The surface in question lay on a helix-turn-helix transcriptional regulator from Pseudoxanthomonas. It took in parts of two helices, a loop and the edge of a strand, mixing hydrophobic side chains, exposed backbone and positive charges. The binder covering it was a nanobody, and both chains are numbered sequentially rather than by an antibody scheme.

The target sequence: MTIFCSPQFVRVRDIVNTPPKGDRPASRGLLSVSASHWHDGVRRGIYPKGIKLSPRVTVWRLDDVLAIADKAGAR

The starting nanobody: QVQLQESGGGLVQPGGSLRLSCAASGLTDSAGIMSWYRQAPGKERELVATTLPDPSYIQYADSVKGRFTISRDNAKNTVSLQMNSLKPEDTAVYYCNLSRYEGYEPLDYWGQGTQVTVSS

Predicted complex (target, then binder):
């Protein structure tokens, strides 16, 4: 019997590096790229399309992002 | 349809150098992650180096860092692998890969491979 787990999702902030802003510290994403690079890659078909959960919430499947990271060097 | 063609393999002595090239045809935009993999007889195919089309996000396997250099020409949709200080352990068939997405669908393209043999 195969047990299926629900897929995990991530937002762009979890994928990309974010520079510090005001009191907010810098953060590192799964893929060590900028937000503009990620969105450009999505538009160009380098990266998968985002899944819209609501008008203001877009997510990506964690498994897809990790597969890209394994290839693109985030380990 | 996208096709990948590798070239530049051959026989070289330890300490020597080779430059591999991979040309992608049928790609109307330089949209894809391009990588070199290698597979030695009896071993699993392993990632060697990867580059993205925009700013040089480059990664190398630990075993080749400092010896191999990947580069990419987006205008020609060509990726190259400069291999210096070659060792017998580098003997393998080297494959070019292009990875992209169509919506949610992953697409992978592979070349037929080019043999690299490092032997005295």
């Amino acid at each position: 019997m195969t047990i299926f787990c629900s897929p995990q999702f991530v937002r762009v902030r979890d994928i990309v590096n974010t520079p510090p802003k005001g009191d907010r510290p810098a953060s590192r994403g799964l893929l060590s790229v900028s937000a503009s690079h990620w969105h450009d890659g999505v538009r160009r078909g380098i990266y998968p399309k985002g899944i819209k959960l609501s008008p203001r919430v877009t997510v990506w499947r964690l498994d897809d992002v990790l597969a890209i990271a394994d290839k693109a060097g985030a380990r | 349809q996208v096709q990948l063609q590798e070239s530049g393999g051959g026989l070289v002595q330890p300490g020597g150098s080779l430059r591999l090239s991979c040309a992608a045809s049928g790609l109307t935009d330089s949209a894809g992650i391009m990588s070199w993999y290698r597979q030695a007889p009896g071993k699993e195919r392993e990632l060697v180096a990867t580059t993205l089309p925009d700013p040089s996000y480059i990664q190398y396997a630990d075993s080749v860092k400092g010896r191999f250099t990947i580069s990419r020409d987006n205008a020609k949709n060509t990726v190259s692998l400069q291999m210096n200080s070659l060792k017998p352990e580098d003997t393998a068939v080297y494959y070019c890969n292009l990875s992209r997405y169509e919506g949610y669908e992953p697409l992978d393209y592979w070349g037929q491979g080019t043999q690299v043999t490092v032997s005295s």

Every structure and binding change here came from a computational model, and none was observed experimentally.

## Trial 1: Q59Y and Y101D

We began with two mutations, Q59Y in CDR2 and Y101D in CDR3. The glutamine had touched target A72 and G73 and hydrogen-bonded to the G73 backbone. The tyrosine had rested on target Y47, P48 and I68, with a backbone hydrogen bond to G45.

The prediction was that the pair greatly weakened binding. The model found no dependable placement for the nanobody. Putting a charge against a hydrophobic patch was a plausible cause, though the two mutations could not be separated.

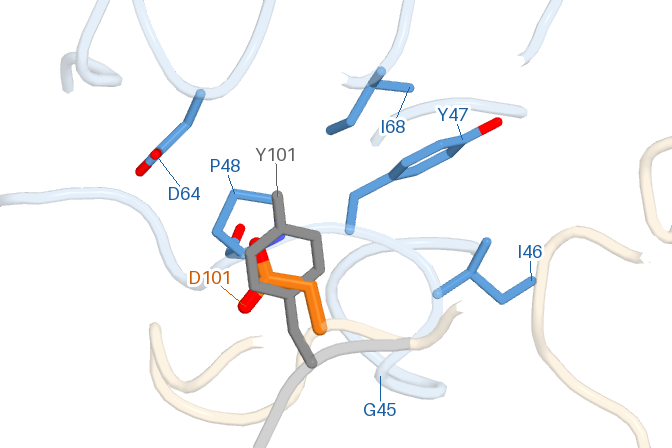
Y101D laid onto the earlier pose near target Y47, P48 and I68, with the old side chain gray, the new one orange and target residues blue. Dashes in these pictures mark polar contacts in a single prediction; some don't hold up in repeat predictions, and the text doesn't count them.

## Trial 2: G103Y

Further along CDR3, G103Y replaced a glycine whose backbone was hydrogen-bonded to that of target K49.

With the running best as the baseline, predicted affinity fell sharply. The hydrogen bond survived, but the ring added no contact, and binder I33 lost touch with target K71. Perhaps the loop needed glycine's compactness or its freedom to bend.

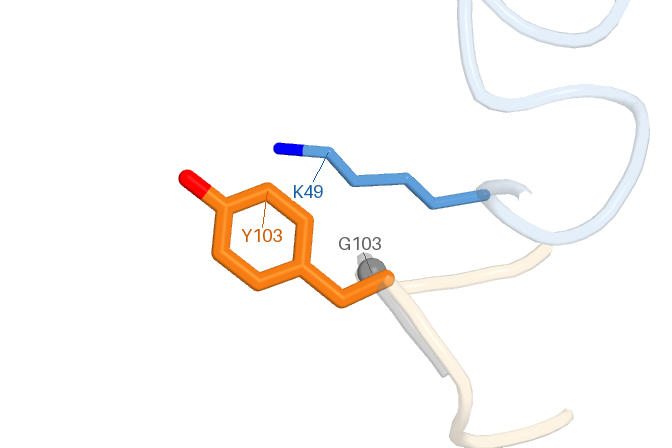
G103Y beside target K49.

## Trial 3: G32L and I33Y

In CDR1, G32L and I33Y enlarged two neighbours. The glycine had only grazed target I46, while the isoleucine had leaned on I46 and K71.

Together they made the nanobody bind far worse in the model, which left its position uncertain. The added bulk may have crowded the interface, through either mutation or both.

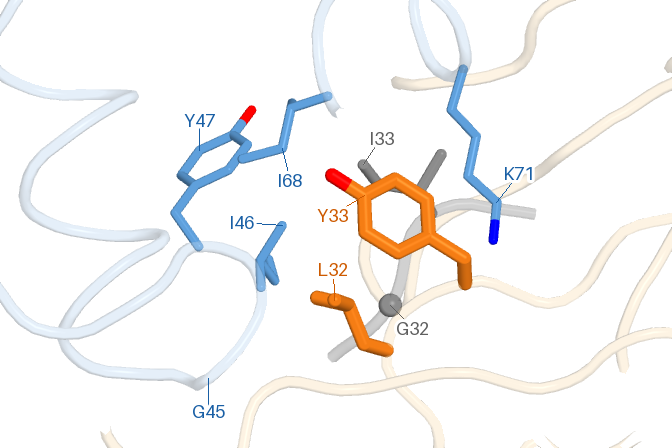
I33Y and G32L near target I46, Y47, I68 and K71.

## Trial 4: A31Q

Also in CDR1, A31Q put a longer, polar side chain where a methyl group had met target R44.

Carrying it, the modelled complex appeared much less stable than the running best. No reliable arrangement emerged, so contacts could not explain the loss. Glutamine may have been too long or too polar for the spot.

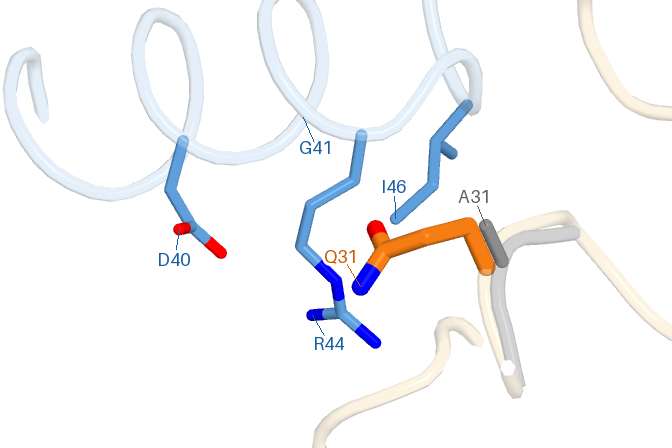
A31Q laid onto the earlier pose near target R44 and I46.

## Trial 5: A31S

A31S added just a hydroxyl to that same alanine against target R44.

The computed verdict was weaker binding. Serine hydrogen-bonded to the R44 backbone, and the nanobody shifted on the target. The new bond apparently did not repay the lost packing and altered fit.

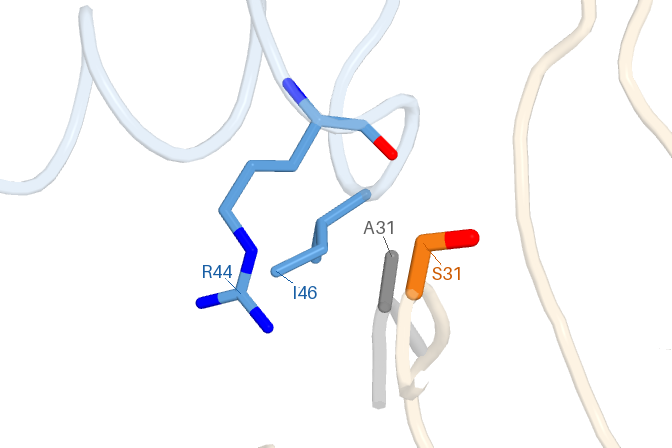
A31S beside target R44 and I46.

## Trial 6: D29G and I33N

Next came D29G and I33N, both in CDR1. The aspartate had scarcely reached target R44, whereas the isoleucine had sat against I46 and K71.

Measured against the running best, the predicted affinity was far lower, and the model could not settle on a complex. Losing a hydrophobic contact might have been responsible, but so might a looser loop or the missing negative charge.

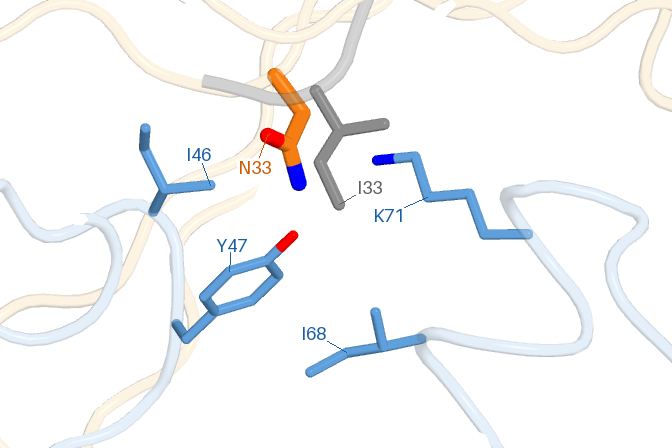
I33N near target I46, Y47, I68 and K71.

## Trial 7: I58P and Y101F

I58P changed a CDR2 residue with no lasting target contact. Alongside it, Y101F removed the hydroxyl from the ring lying on target Y47, P48 and I68.

These mutations made the nanobody bind better in the prediction, and both entered the running best. Phenylalanine kept those contacts and the backbone bond to G45, and also reached target D64. Proline stayed off the target, and binder Y104 lost its hydrogen bond to the target G50 backbone. A plain ring may have suited the patch, or proline may have stiffened CDR2; neither was tested alone.

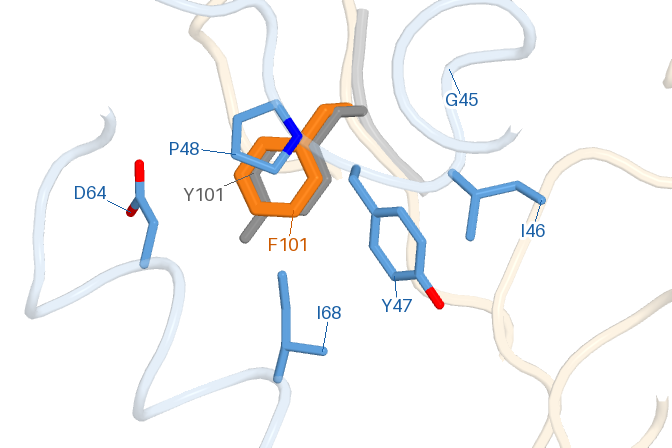
Y101F among target Y47, P48, D64 and I68.

## Trial 8: G103R

G103R brought a long, positive side chain to the glycine paired with the backbone of target K49.

With arginine there, the predicted complex looked far less stable than the running best and had no trustworthy geometry. Repulsion from K49 was conceivable, but neutral tyrosine had also fared badly, which pointed toward the loss of glycine itself.

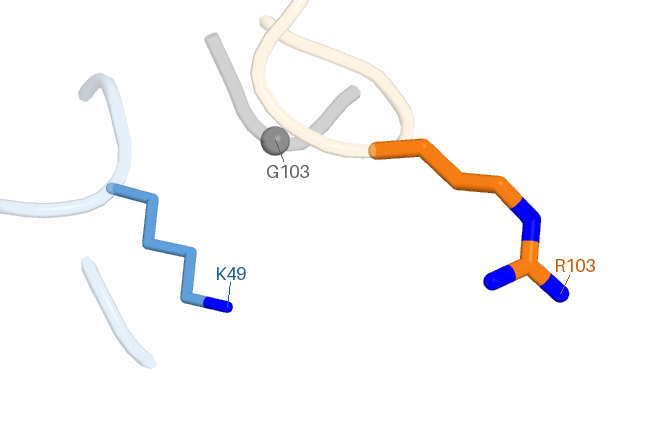
G103R laid onto the earlier pose beside target K49.

## Trial 9: S99Y

S99Y placed an aromatic ring in CDR3, where a small serine had touched only target K71.

The model's estimate was that this strengthened binding, and the mutation was carried forward. Tyrosine spanned target A67, I68 and K71, probably covering helix surface that serine could not reach.

The surroundings adjusted too. Binder I33 picked up target A72, S35 hydrogen-bonded to the K71 backbone, and D108 formed a salt bridge with K71. Meanwhile, binder Y37 and L47 let go of K71, and Q59 left A72.

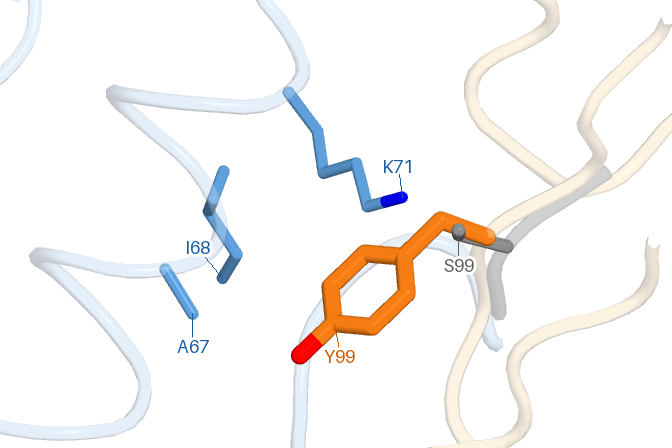
S99Y against target A67, I68 and K71.

## Trial 10: S35A

S35A removed the CDR1 hydroxyl that had just formed a hydrogen bond to the backbone of target K71.

Relative to the running best, it raised the predicted affinity, so it was kept. Alanine made no persistent target contact, leaving the gain unexplained by contacts. Possibly the serine's bond had not covered the cost of taking its hydroxyl out of water.

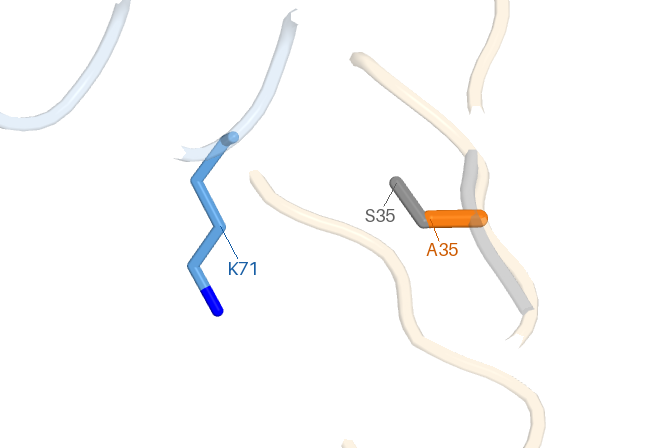
S35A near target K71.

## Trial 11: T50I and F101V

T50I altered a CDR2 threonine that touched target K71 and A72 and hydrogen-bonded to the K71 backbone. F101V shrank the ring that covered target Y47, P48, D64 and I68.

This variant was expected to bind far worse, and it found no convincing position. Isoleucine lacked the bonding hydroxyl and valine lacked the ring's breadth, so either could have mattered.

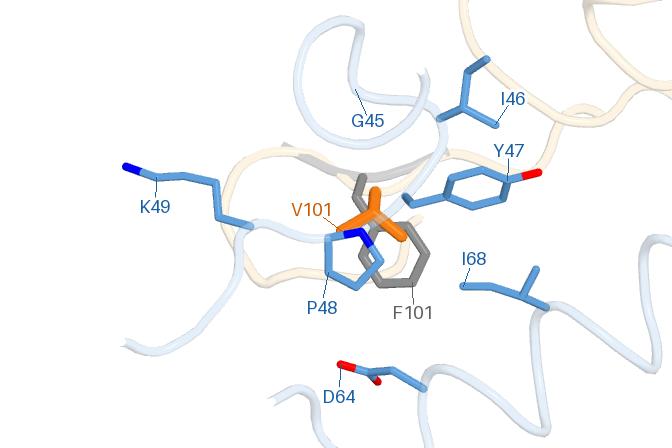
F101V laid onto the earlier pose near target Y47, P48, D64 and I68.

## Trial 12: A31W

Back in CDR1, A31W exchanged the alanine on target R44 for the largest side chain available.

The computed complex appeared less stable than the running best. Tryptophan contacted target I46 instead of R44, suggesting that it was too big for the space alanine had occupied.

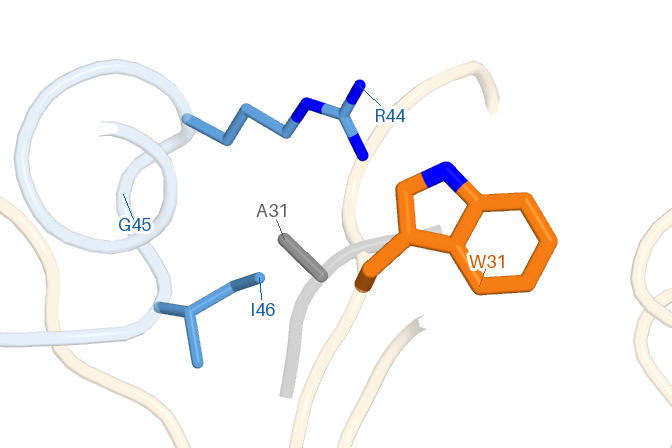
A31W near target R44, G45 and I46.

## Trial 13: A31V

A31V gave that alanine beside target R44 a modest, branched extension.

The prediction left binding about unchanged, and the running best kept alanine. Valine held on to R44 and also touched target I46, with no evident benefit. Taken with glutamine, serine and tryptophan, this suggested a position suited to small, nonpolar side chains.

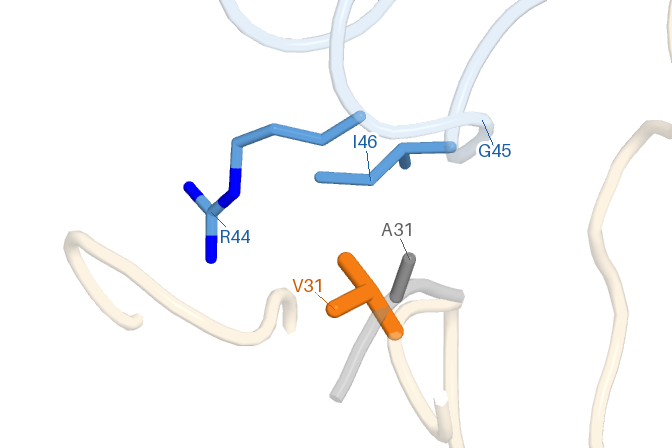
A31V near target R44, G45 and I46.

## Trial 14: Y57Q

Y57Q changed a CDR2 tyrosine that had initially touched target V33 and H37 but by now had no consistent partner.

Predicted affinity stayed near the baseline of the running best, and the mutation was not adopted. Glutamine found no regular contact either, so the position probably contributed little at this stage.

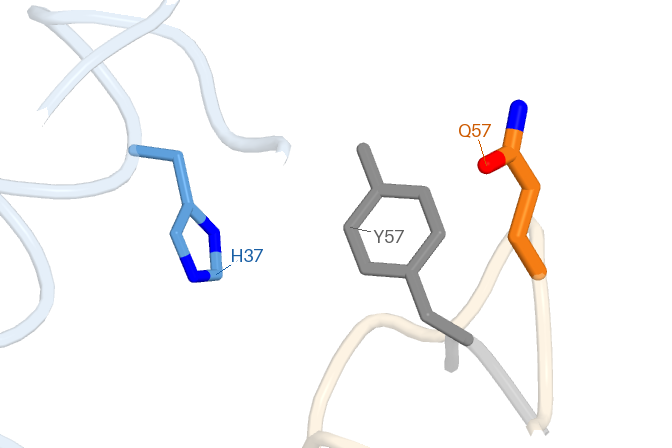
Y57Q with target H37.

## Trial 15: G103D

G103D offered a negative charge at the glycine bonded to the backbone of target K49.

It made the nanobody bind much worse in the model, with no well-defined complex. Even a charge complementary to lysine had not helped. With aromatic, positive and negative replacements all costly, the likeliest requirement was glycine's small size or backbone flexibility.

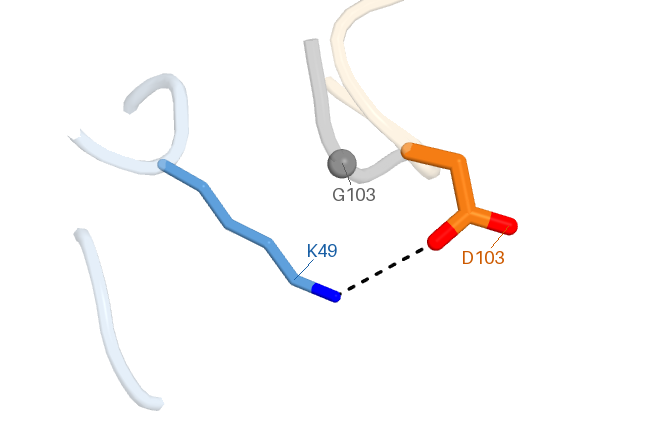
G103D near target K49.

## Trial 16: N97E and Y104W

Two CDR3 mutations followed, N97E and Y104W. The asparagine had hydrogen-bonded to target K71, and the tyrosine had lain against K49 and I51.

Carrying both, the complex was predicted to be less stable than the running best. Glutamate touched K71 and formed a salt bridge with it. Tryptophan kept the tyrosine's contacts and added hydrogen bonds to the K49 and G50 backbones, while binder Y99 lost target A67. The new bonds did not explain the decline, though a second acid near binder D108 or the larger ring might have strained the fit.

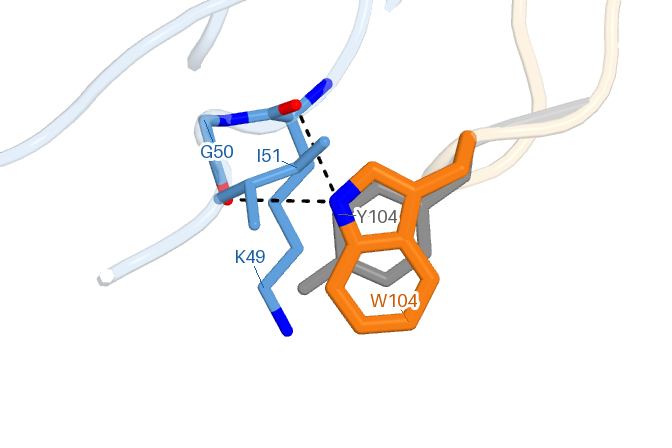
Y104W beside target K49, G50 and I51.

## Trial 17: Y99E

Y99E substituted an acid for the ring stretched across target A67, I68 and K71.

The model predicted much weaker binding. Glutamate contacted K71 and made a salt bridge to it, but abandoned A67 and I68. Binder L47 regained K71, while I33 and T50 lost target A72, and F101 lost D64. Together with the serine comparison, this implied that broad packing mattered more here than pairing charges.

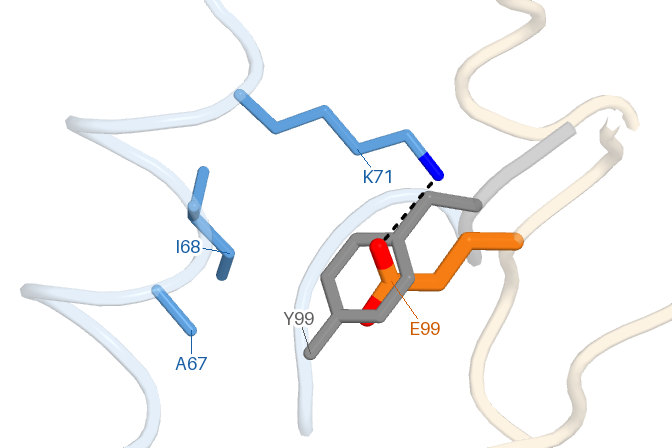
Y99E near target A67, I68 and K71.

## What the target favored

The best design overall came from trial 10 and carried S35A, I58P, S99Y and Y101F. It was predicted to bind far better than the start, with a confidently modelled interface.

Its sequence: QVQLQESGGGLVQPGGSLRLSCAASGLTDSAGIMAWYRQAPGKERELVATTLPDPSYPQYADSVKGRFTISRDNAKNTVSLQMNSLKPEDTAVYYCNLYRFEGYEPLDYWGQGTQVTVSS

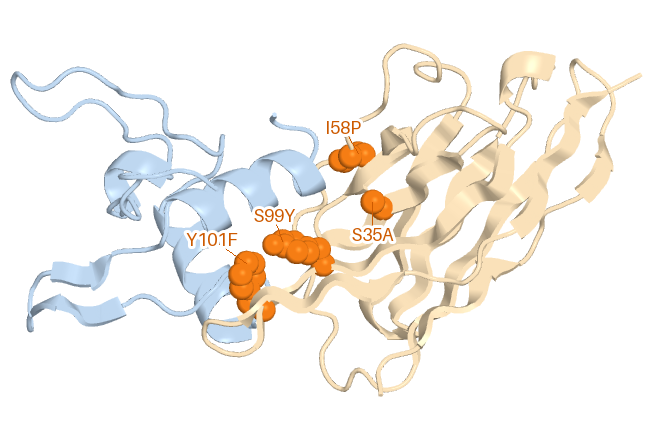
The final complex, with the target pale blue, the binder pale orange and side chains that differ from the start shown as orange spheres.

The predictions favored two aromatic rings in CDR3: binder Y99 over target A67, I68 and K71, and F101 over Y47, P48, D64 and I68. Binder F101 and G103 also bonded to the target loop's backbone at G45 and K49, while Y104 covered K49 and I51.

Target K71 was the hub, met by hydrophobic I33, hydrogen bonds from T50 and N97, and the charge of D108 on the binder. Those roles rested on modelled contacts, since none of the four was mutated alone. Elsewhere on the binder, the predictions favored a small nonpolar residue at 31 and alanine over serine at 35, while 57 tolerated a change.

They argued against replacing binder G103, putting polar or bulky residues at 31, or trading the ring at 99 for an acid. Less directly, they discouraged changing I33 or giving up the ring at 101. Above all, they favored packing that fitted the surface, and an added hydrogen bond or salt bridge was no guarantee of a predicted gain.